A nanobody against a Flavobacteriaceae roadblock/LC7 domain

The surface covered by the starting nanobody took in the N-terminal helical segment of the target, a nearby strand and the C-terminal end of the chain. The target was a roadblock/LC7 domain-containing protein from Flavobacteriaceae. Every structure and binding effect described here was computed, and none was measured.

Target sequence: MHPLLQISMIDLNKLKEETGANIVVIADKDGKIIDSINTEYSKNLALMGQAAFSMCNNLLNDISSSSLDQLIARSADNYFIVNKIKSDNLVLIASDNLSRFGLVLKYMNSINNKY

Starting nanobody (VHH): QVQLQESGGGLVQPGGSLTLSCAASGYTSSIFATGWFRQAPGKENEGVAAILSRTGYATYADSVKGRFTISRDNAKDTVYLRMNSLKPEDTAIYYCASRVSGDAPSDEFDYWGQGTQVTVSS

Co-folded model of the target and the binder:
């Protein structure tokens, strides 16, 4: 891993294809977009996703002294997943295709082993 | 194929400023990221700054944060490194490099320029 210029090299086209997600975003730890397919819409989701991740991380730390690796939020017709990868960057996807949720979750879990 | 040409190096006093340019030609639409690297005599090559083509997201080495700014002009296929508050420690050959598309975690860049010397001396 390059120590000073680690830029996420996640292929967002592949991520979107594998997940079927409507939105795919990579953000830094402060919620600034590193890369996204739909940049205009994704800025608000990156910031709000990072904020939600941070709040849930703080809650989990208070409960159990654990750090959060993954946040999942699901409604009747939509979900989003936020993964923290090794660089402390966040990978966020949002999708309205619940039939693929299990496969998407497996794929998102595998990302942390690569990045 | 991508070709890269650096320019803008030179001699400057401590506290001075320089702007380096990296002009790209060839299949420039394939460029995923462009970075600046430097190598001082007797030292390892180190990354200085990098910028993503799609979003303009920039990252910097800790030693240059707040002093250096990387930017791009997509209309000219040119990436710039504005270097302010230069120190003798910044003396090095500066190389521009590009990474074309890929999904592998790697610090390797695919195409490299020839380098331009920056010397910061009293």
């Amino acid at each position: 891993m390059h120590p000073l210029l680690q830029i996420s090299m996640i292929d967002l086209n592949k991520l979107k294809e594998e997940t079927g997600a409507n939105i795919v975003v990579i953000a830094d730890k402060d919620g600034k977009i590193i890369d996204s397919i739909n940049t205009e819409y994704s800025k608000n989701l990156a910031l709000m996703g990072q904020a939600a991740f941070s709040m849930c991380n703080n809650l989990l730390n208070d409960i159990s002294s654990s750090s959060l690796d993954q946040l999942i939020a699901r409604s009747a017709d939509n979900y989003f997943i936020v993964n923290k990868i090794k660089s402390d960057n966040l990978v966020l996807i949002a999708s309205d295709n619940l039939s693929r949720f299990g496969l998407v979750l497996k794929y998102m879990n595998s990302i942390n082993n690569k990045y | 194929q991508v070709q890269l040409q650096e320019s803008g190096g030179g001699l400057v006093q401590p506290g001075g400023s320089l702007t380096l340019s990296c002009a790209a030609s060839g299949y420039t639409s394939s460029i995923f990221a462009t970075g600046w690297f430097r190598q001082a005599p007797g030292k390892e090559n180190e990354g200085v700054a990098a910028i993503l083509s799609r979003t303009g997201y920039a990252t910097y080495a800790d030693s240059v944060k707040g002093r250096f700014t990387i930017s791009r002009d997509n209309a000219k296929d040119t990436v710039y490194l504005r270097m302010n508050s230069l120190k003798p420690e910044d003396t090095a050959i500066y190389y521009c490099a590009s990474r074309v598309s890929g999904d592998a975690p790697s610090d390797e860049f695919d195409y490299w320029g020839q380098g331009t010397q920056v010397t910061v001396s009293s």

Residues are numbered sequentially along each chain, without an antibody numbering scheme. Every mutation was made in the binder, on the running best, which at first was the starting design.

1. R54V and R99V replaced a CDR2 arginine that formed a salt bridge with target D35 and a CDR3 arginine that lay against target M9. As a variant of the running best, this was a weaker predicted binder, and it was dropped. It could not be placed reliably on the target. Losing charge or reach may have mattered, but the two effects were not separable.

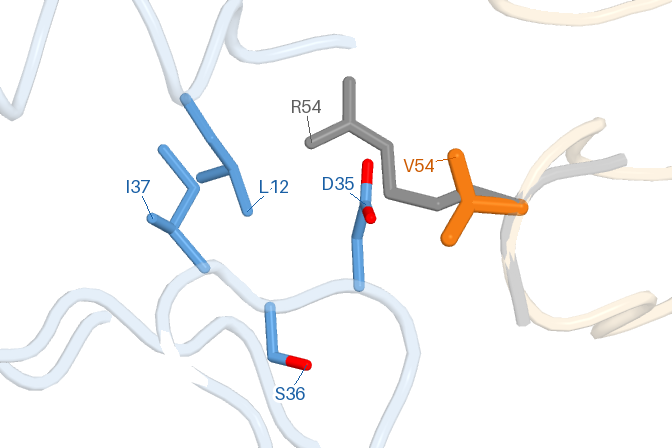
R54V near target L12, D35, S36 and I37, with the old side chain in gray, the new one in orange and target residues in blue. These views use one predicted model apiece and draw its polar contacts as dashes; the text follows the consensus of the predictions, so the two can differ.

2. F32V and A33S altered CDR1, where F32 touched target M9 and A33 had no steady partner. In terms of predicted binding, the pair was neither a clear gain nor a clear loss, and the running best stood. The variant's placement was uncertain, so contacts could not explain the tie.

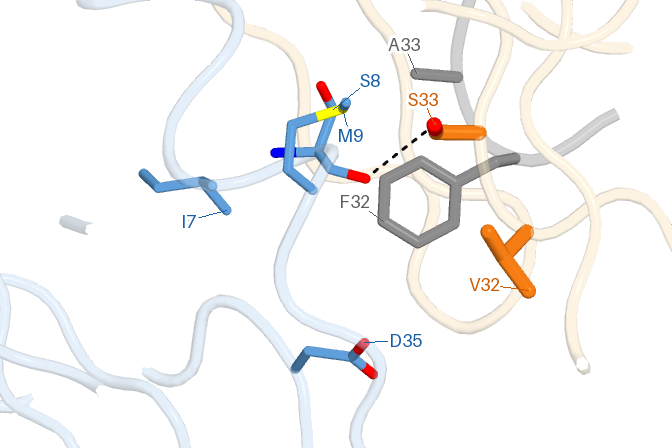
F32V and A33S near target I7, S8, M9 and D35.

3. D107H changed a CDR3 aspartate that only grazed target M1 and H2. Once it was introduced, the modelled interaction persisted essentially unaltered, and it was not kept. H107 rested on target M1 and L5, and binder T59 reached target L4, but these contacts brought no evident benefit.

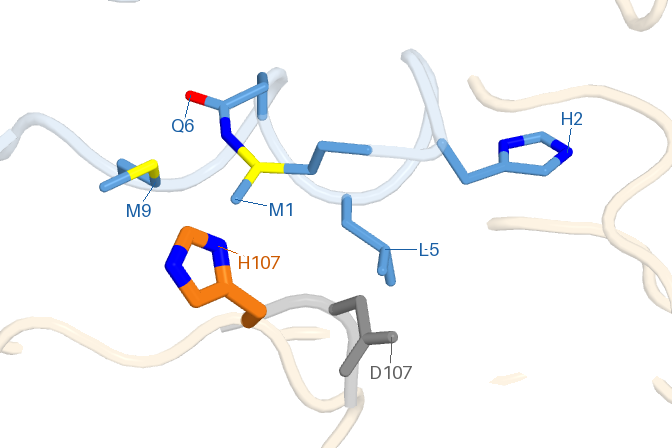
D107H near target M1, H2, L5, Q6 and M9.

4. A50M and T55W enlarged two CDR2 residues. A50 brushed target I7, while T55 hydrogen-bonded to the backbone of target I34 and touched I34 and D35. The mutant was expected to bind less avidly than the running best and was discarded. No dependable pose emerged. Crowding or loss of the threonine hydroxyl could have been responsible.

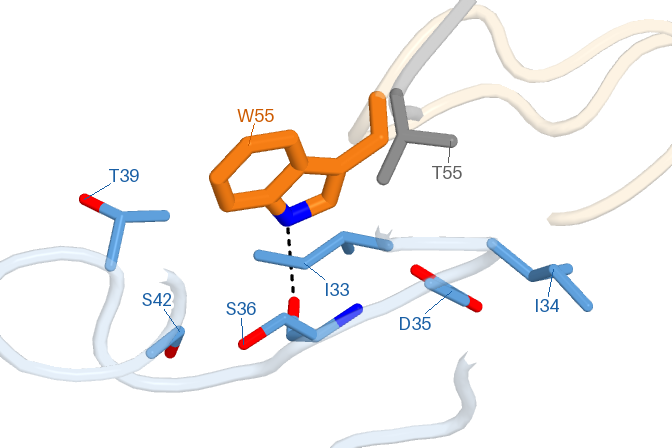
T55W near target I33, I34, D35 and S36.

5. R54M, on its own, replaced the arginine paired with target D35. This variant was a weaker predicted binder and was set aside. Its position on the target was unresolved. Methionine is long and flexible but uncharged, which suggested that length could not substitute for the salt bridge.

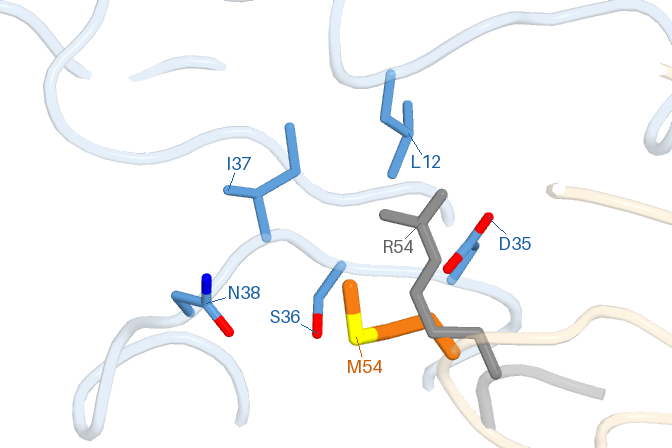
R54M near target L12, D35, S36 and I37.

6. R99Q and P105Y changed CDR3 residues that touched target M9 and Y115, respectively. In predicted binding, the pair was a step backward, and it was rejected. With no trustworthy pose, neither the shorter, neutral glutamine nor the bulky tyrosine could be singled out.

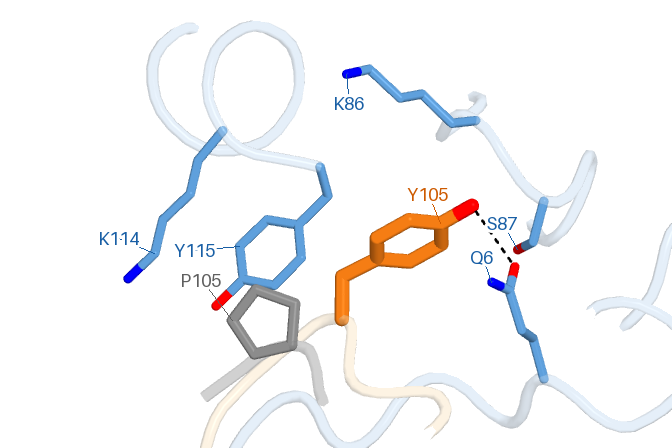
P105Y near target K86, S87, K114 and Y115.

7. Y57L removed a CDR2 tyrosine that hydrogen-bonded to target D28 and lay against K32 and I34, while P105M replaced the proline beside target Y115. The modelled interaction stayed about as strong, and the running best remained. In a shifted pose, L57 kept only target I34, whereas M105 met target Y107 and I111 and made a backbone hydrogen bond to K114. Binder L52 lost target I34 but gained M9, so gains and losses may have cancelled.

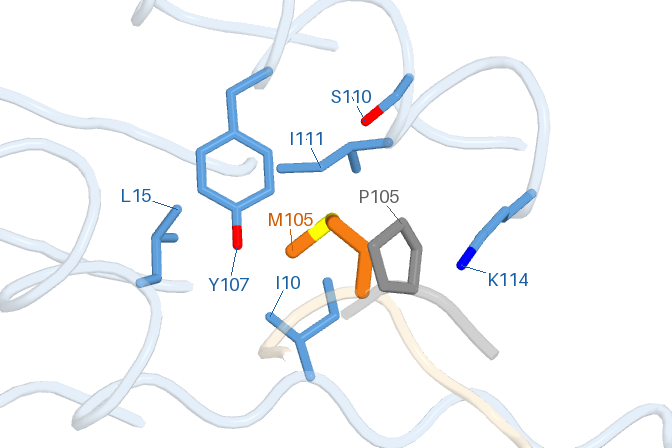
P105M near target Y107, S110, I111 and K114, with the old binder laid onto the new pose.

8. R54L and P105E replaced the partners of target D35 and Y115. The mutant was expected to bind less avidly and was not retained. It found no convincing placement. Leucine could not form the salt bridge, and glutamate may also have been unwelcome beside the target's nonpolar side chains.

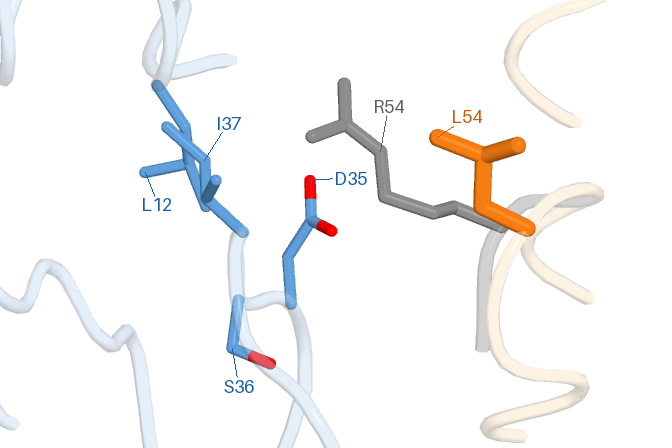
R54L near target L12, D35, S36 and I37, with the variant laid onto the earlier design's pose.

9. Y57P replaced the tyrosine that met target D28, K32 and I34. This variant was a weaker predicted binder and was dropped. Its pose was uncertain. Proline offers little reach and restricts the backbone, so it may have lost the I34 contact or distorted CDR2.

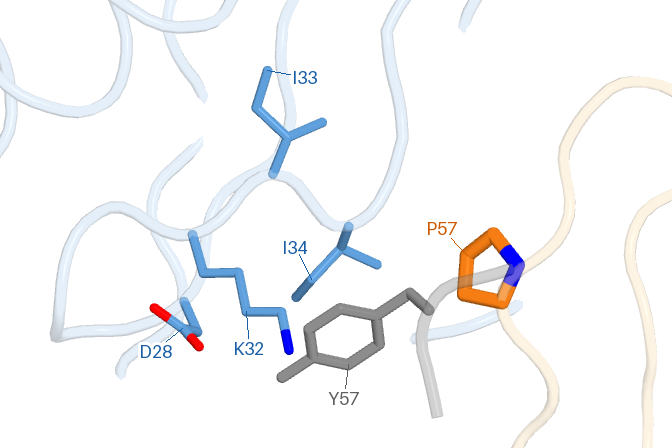
Y57P near target D28, K32, I33 and I34.

10. R54Y and D107Y put tyrosines in place of the arginine at target D35 and the aspartate skimming target M1 and H2. In predicted binding, this was a setback, and the running best stood. No reliable complex emerged. The missing salt bridge was again a plausible cause, although D107Y may have contributed.

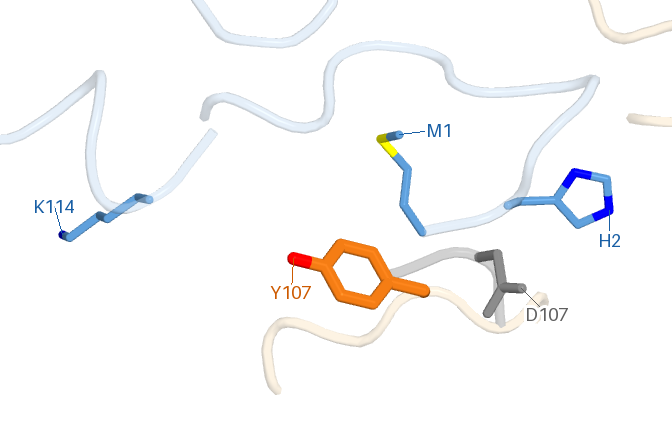
D107Y near target M1, H2 and K114, with the variant laid onto the earlier design's pose.

11. Y57F removed the hydroxyl that bonded to target D28, and S106G removed a CDR3 side chain that grazed target M9. Once they were introduced, the modelled interaction strengthened, and this became the running best. The pose shifted, leaving F57 against target I34 and G106 without a steady contact. Binder F32 gained target I10 and D11, and binder A33 gained target S8, while binder T59 lost target I7. The closer CDR1 fit may have helped, but neither mutation could be credited alone.

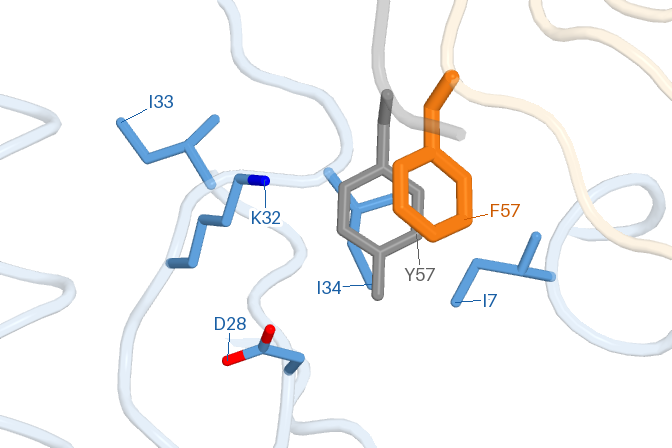
Y57F near target D28, K32, I33 and I34.

12. R54S shortened an arginine that now hydrogen-bonded to target N13 and touched I37, besides pairing with D35. The mutant was expected to bind less avidly and was discarded. It could not be positioned with confidence. A small polar residue apparently served no better than the nonpolar ones, pointing to a need for both charge and reach.

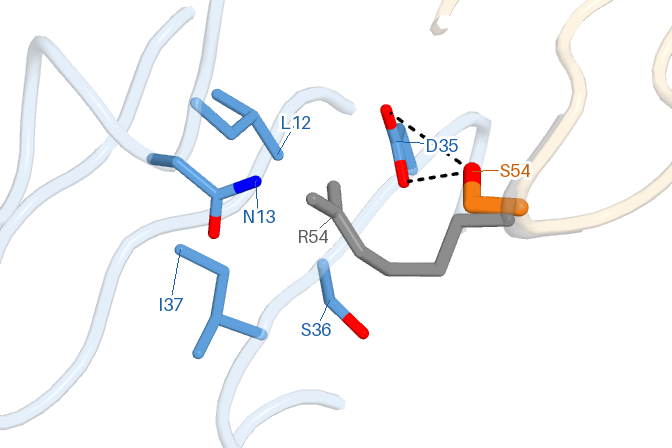
R54S near target L12, N13, D35 and I37.

13. L52I and F57D changed CDR2, where L52 lay against target S8, I34 and D35, and F57 against I34. This variant was a far weaker predicted binder and was rejected. No credible pose remained. Aspartate would have put a negative charge beside nonpolar I34 and near D28 of the target, though isoleucine's different branching might also have hurt.

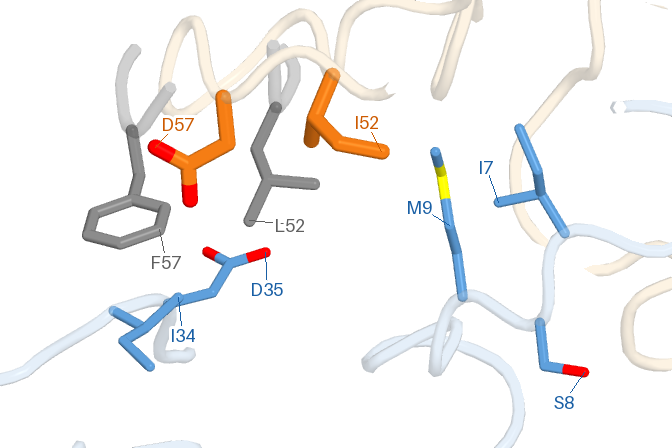
L52I and F57D near target I7, S8, I34 and D35.

14. T59N replaced a CDR2 threonine hydrogen-bonded to the backbone of target L4, and P105I replaced a proline that now only brushed target K114. In predicted binding, the pair was an improvement, and it became the running best. N59 touched target L4, and I105 settled against target I111 and Y115. Binder A104 gained a backbone-to-backbone hydrogen bond with target D11 and contact with K14, while binder F32 lost target M9. Better nonpolar contact with the C-terminal helix was a plausible reason, though neither mutation was tested alone.

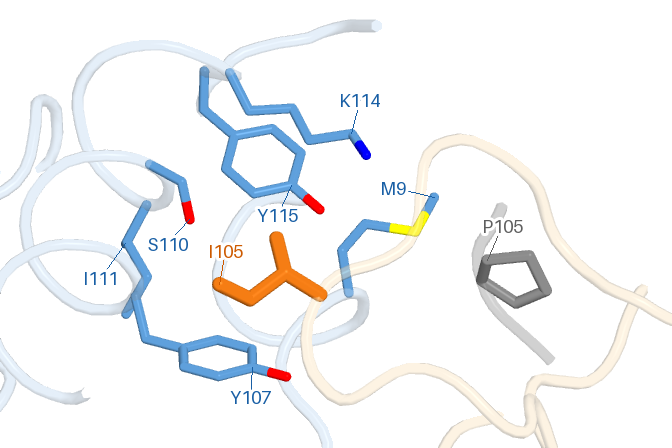
P105I near target Y107, I111, K114 and Y115, with the old binder laid onto the new pose.

15. S101P changed a CDR3 serine that scarcely reached target D11. Once it was introduced, the modelled interaction strengthened greatly, and it was carried forward. P101 itself still only grazed D11, but binder A104 gained target Y107, binder I105 made a backbone hydrogen bond to target K114, and binder F109 met target L5. Proline probably held the loop in a shape that fitted the surface.

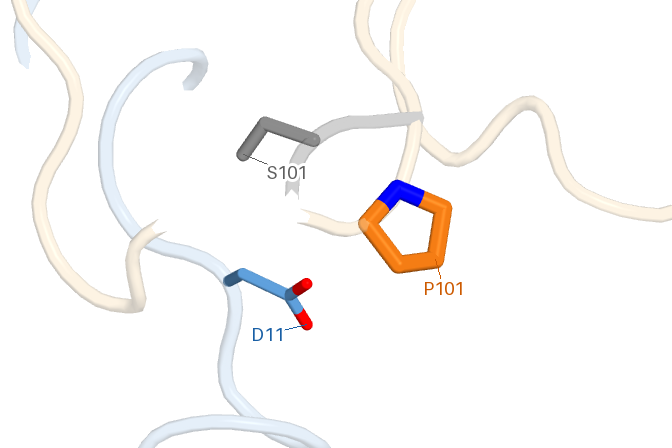
S101P near target D11.

16. F57Y and F109Y added hydroxyls to the ring on target I34 and to the CDR3 ring on target L5, S8 and M9. The mutant was expected to bind less avidly and was not kept. Y57 retained I34, while Y109 hydrogen-bonded to S8 and kept M9 but lost L5. Binder A104 also lost target Y107, and binder I105 lost its bond to target K114. The new hydrogen bonding apparently did not make up for a disturbed CDR3 fit, though either mutation could have been the cause.

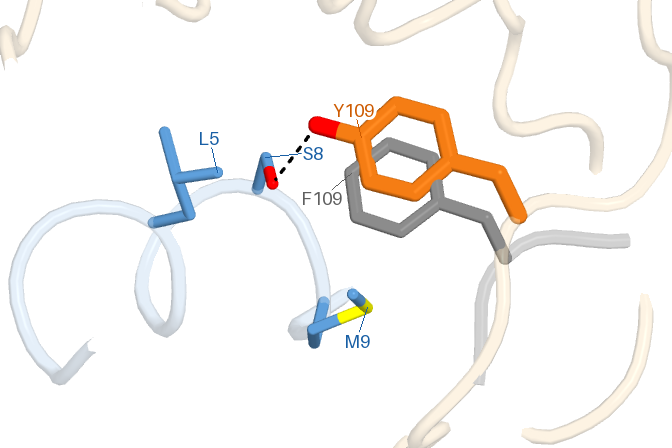
F109Y near target L5, S8 and M9.

17. A33S changed the alanine resting on target S8, and T55L replaced the threonine that bonded to the backbone of target I34 and touched D35. This variant was a far weaker predicted binder and was dropped. Its placement was unreliable. As in step 4, losing the T55 hydroxyl was a likely factor, but A33S, though part of a tie in step 2, now affected a contact residue.

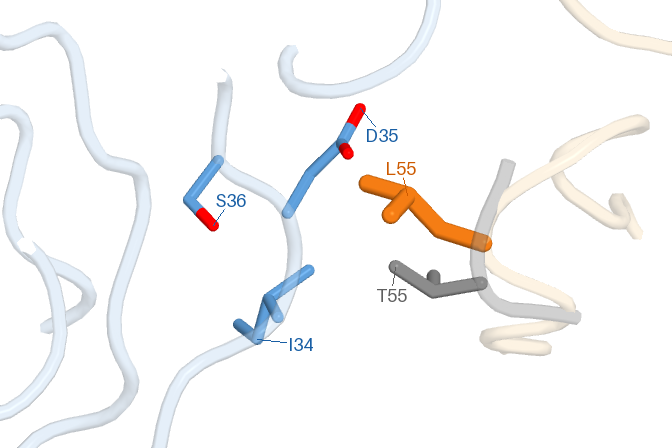
T55L near target I34, D35 and S36, with the variant laid onto the earlier design's pose.

The best design overall came from step 15 and carried Y57F, T59N, S101P, P105I and S106G. It was predicted to bind far better than the start, with a confidently modelled interface.

Final nanobody: QVQLQESGGGLVQPGGSLTLSCAASGYTSSIFATGWFRQAPGKENEGVAAILSRTGFANYADSVKGRFTISRDNAKDTVYLRMNSLKPEDTAIYYCASRVPGDAIGDEFDYWGQGTQVTVSS

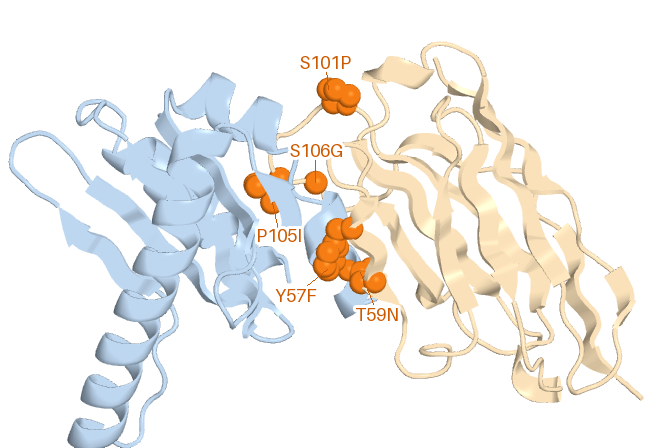
The whole final complex, with the target in pale blue, the binder in pale orange and side chains that differ from the start as orange spheres.

Along the target's strand, the predictions favored a long, positive side chain at binder position 54, where arginine paired with target D35 and bonded to N13. They also favored keeping T55 to bond with the backbone of target I34, with nonpolar L52 against target I7 and F57 against I34.

At the target's N-terminal segment, the favored design placed binder F32 on I10 and D11, A33 on S8, N59 on L4, F37 on L5, R99 on S8 and M9, and F109 on L5, S8 and M9. Proline at binder position 101 appeared to shape the rest of CDR3, where small A104 and G106 made backbone bonds to target D11 and M9, and nonpolar I105 lay against target I10, I111 and Y115.

The predictions argued most directly against neutral residues at binder position 54 and proline at 57. On the weaker evidence of paired mutations, they also disfavored bulky replacements for T55, shortening R99, acidic residues at 57 or 105, and adding hydroxyls to F57 and F109 together.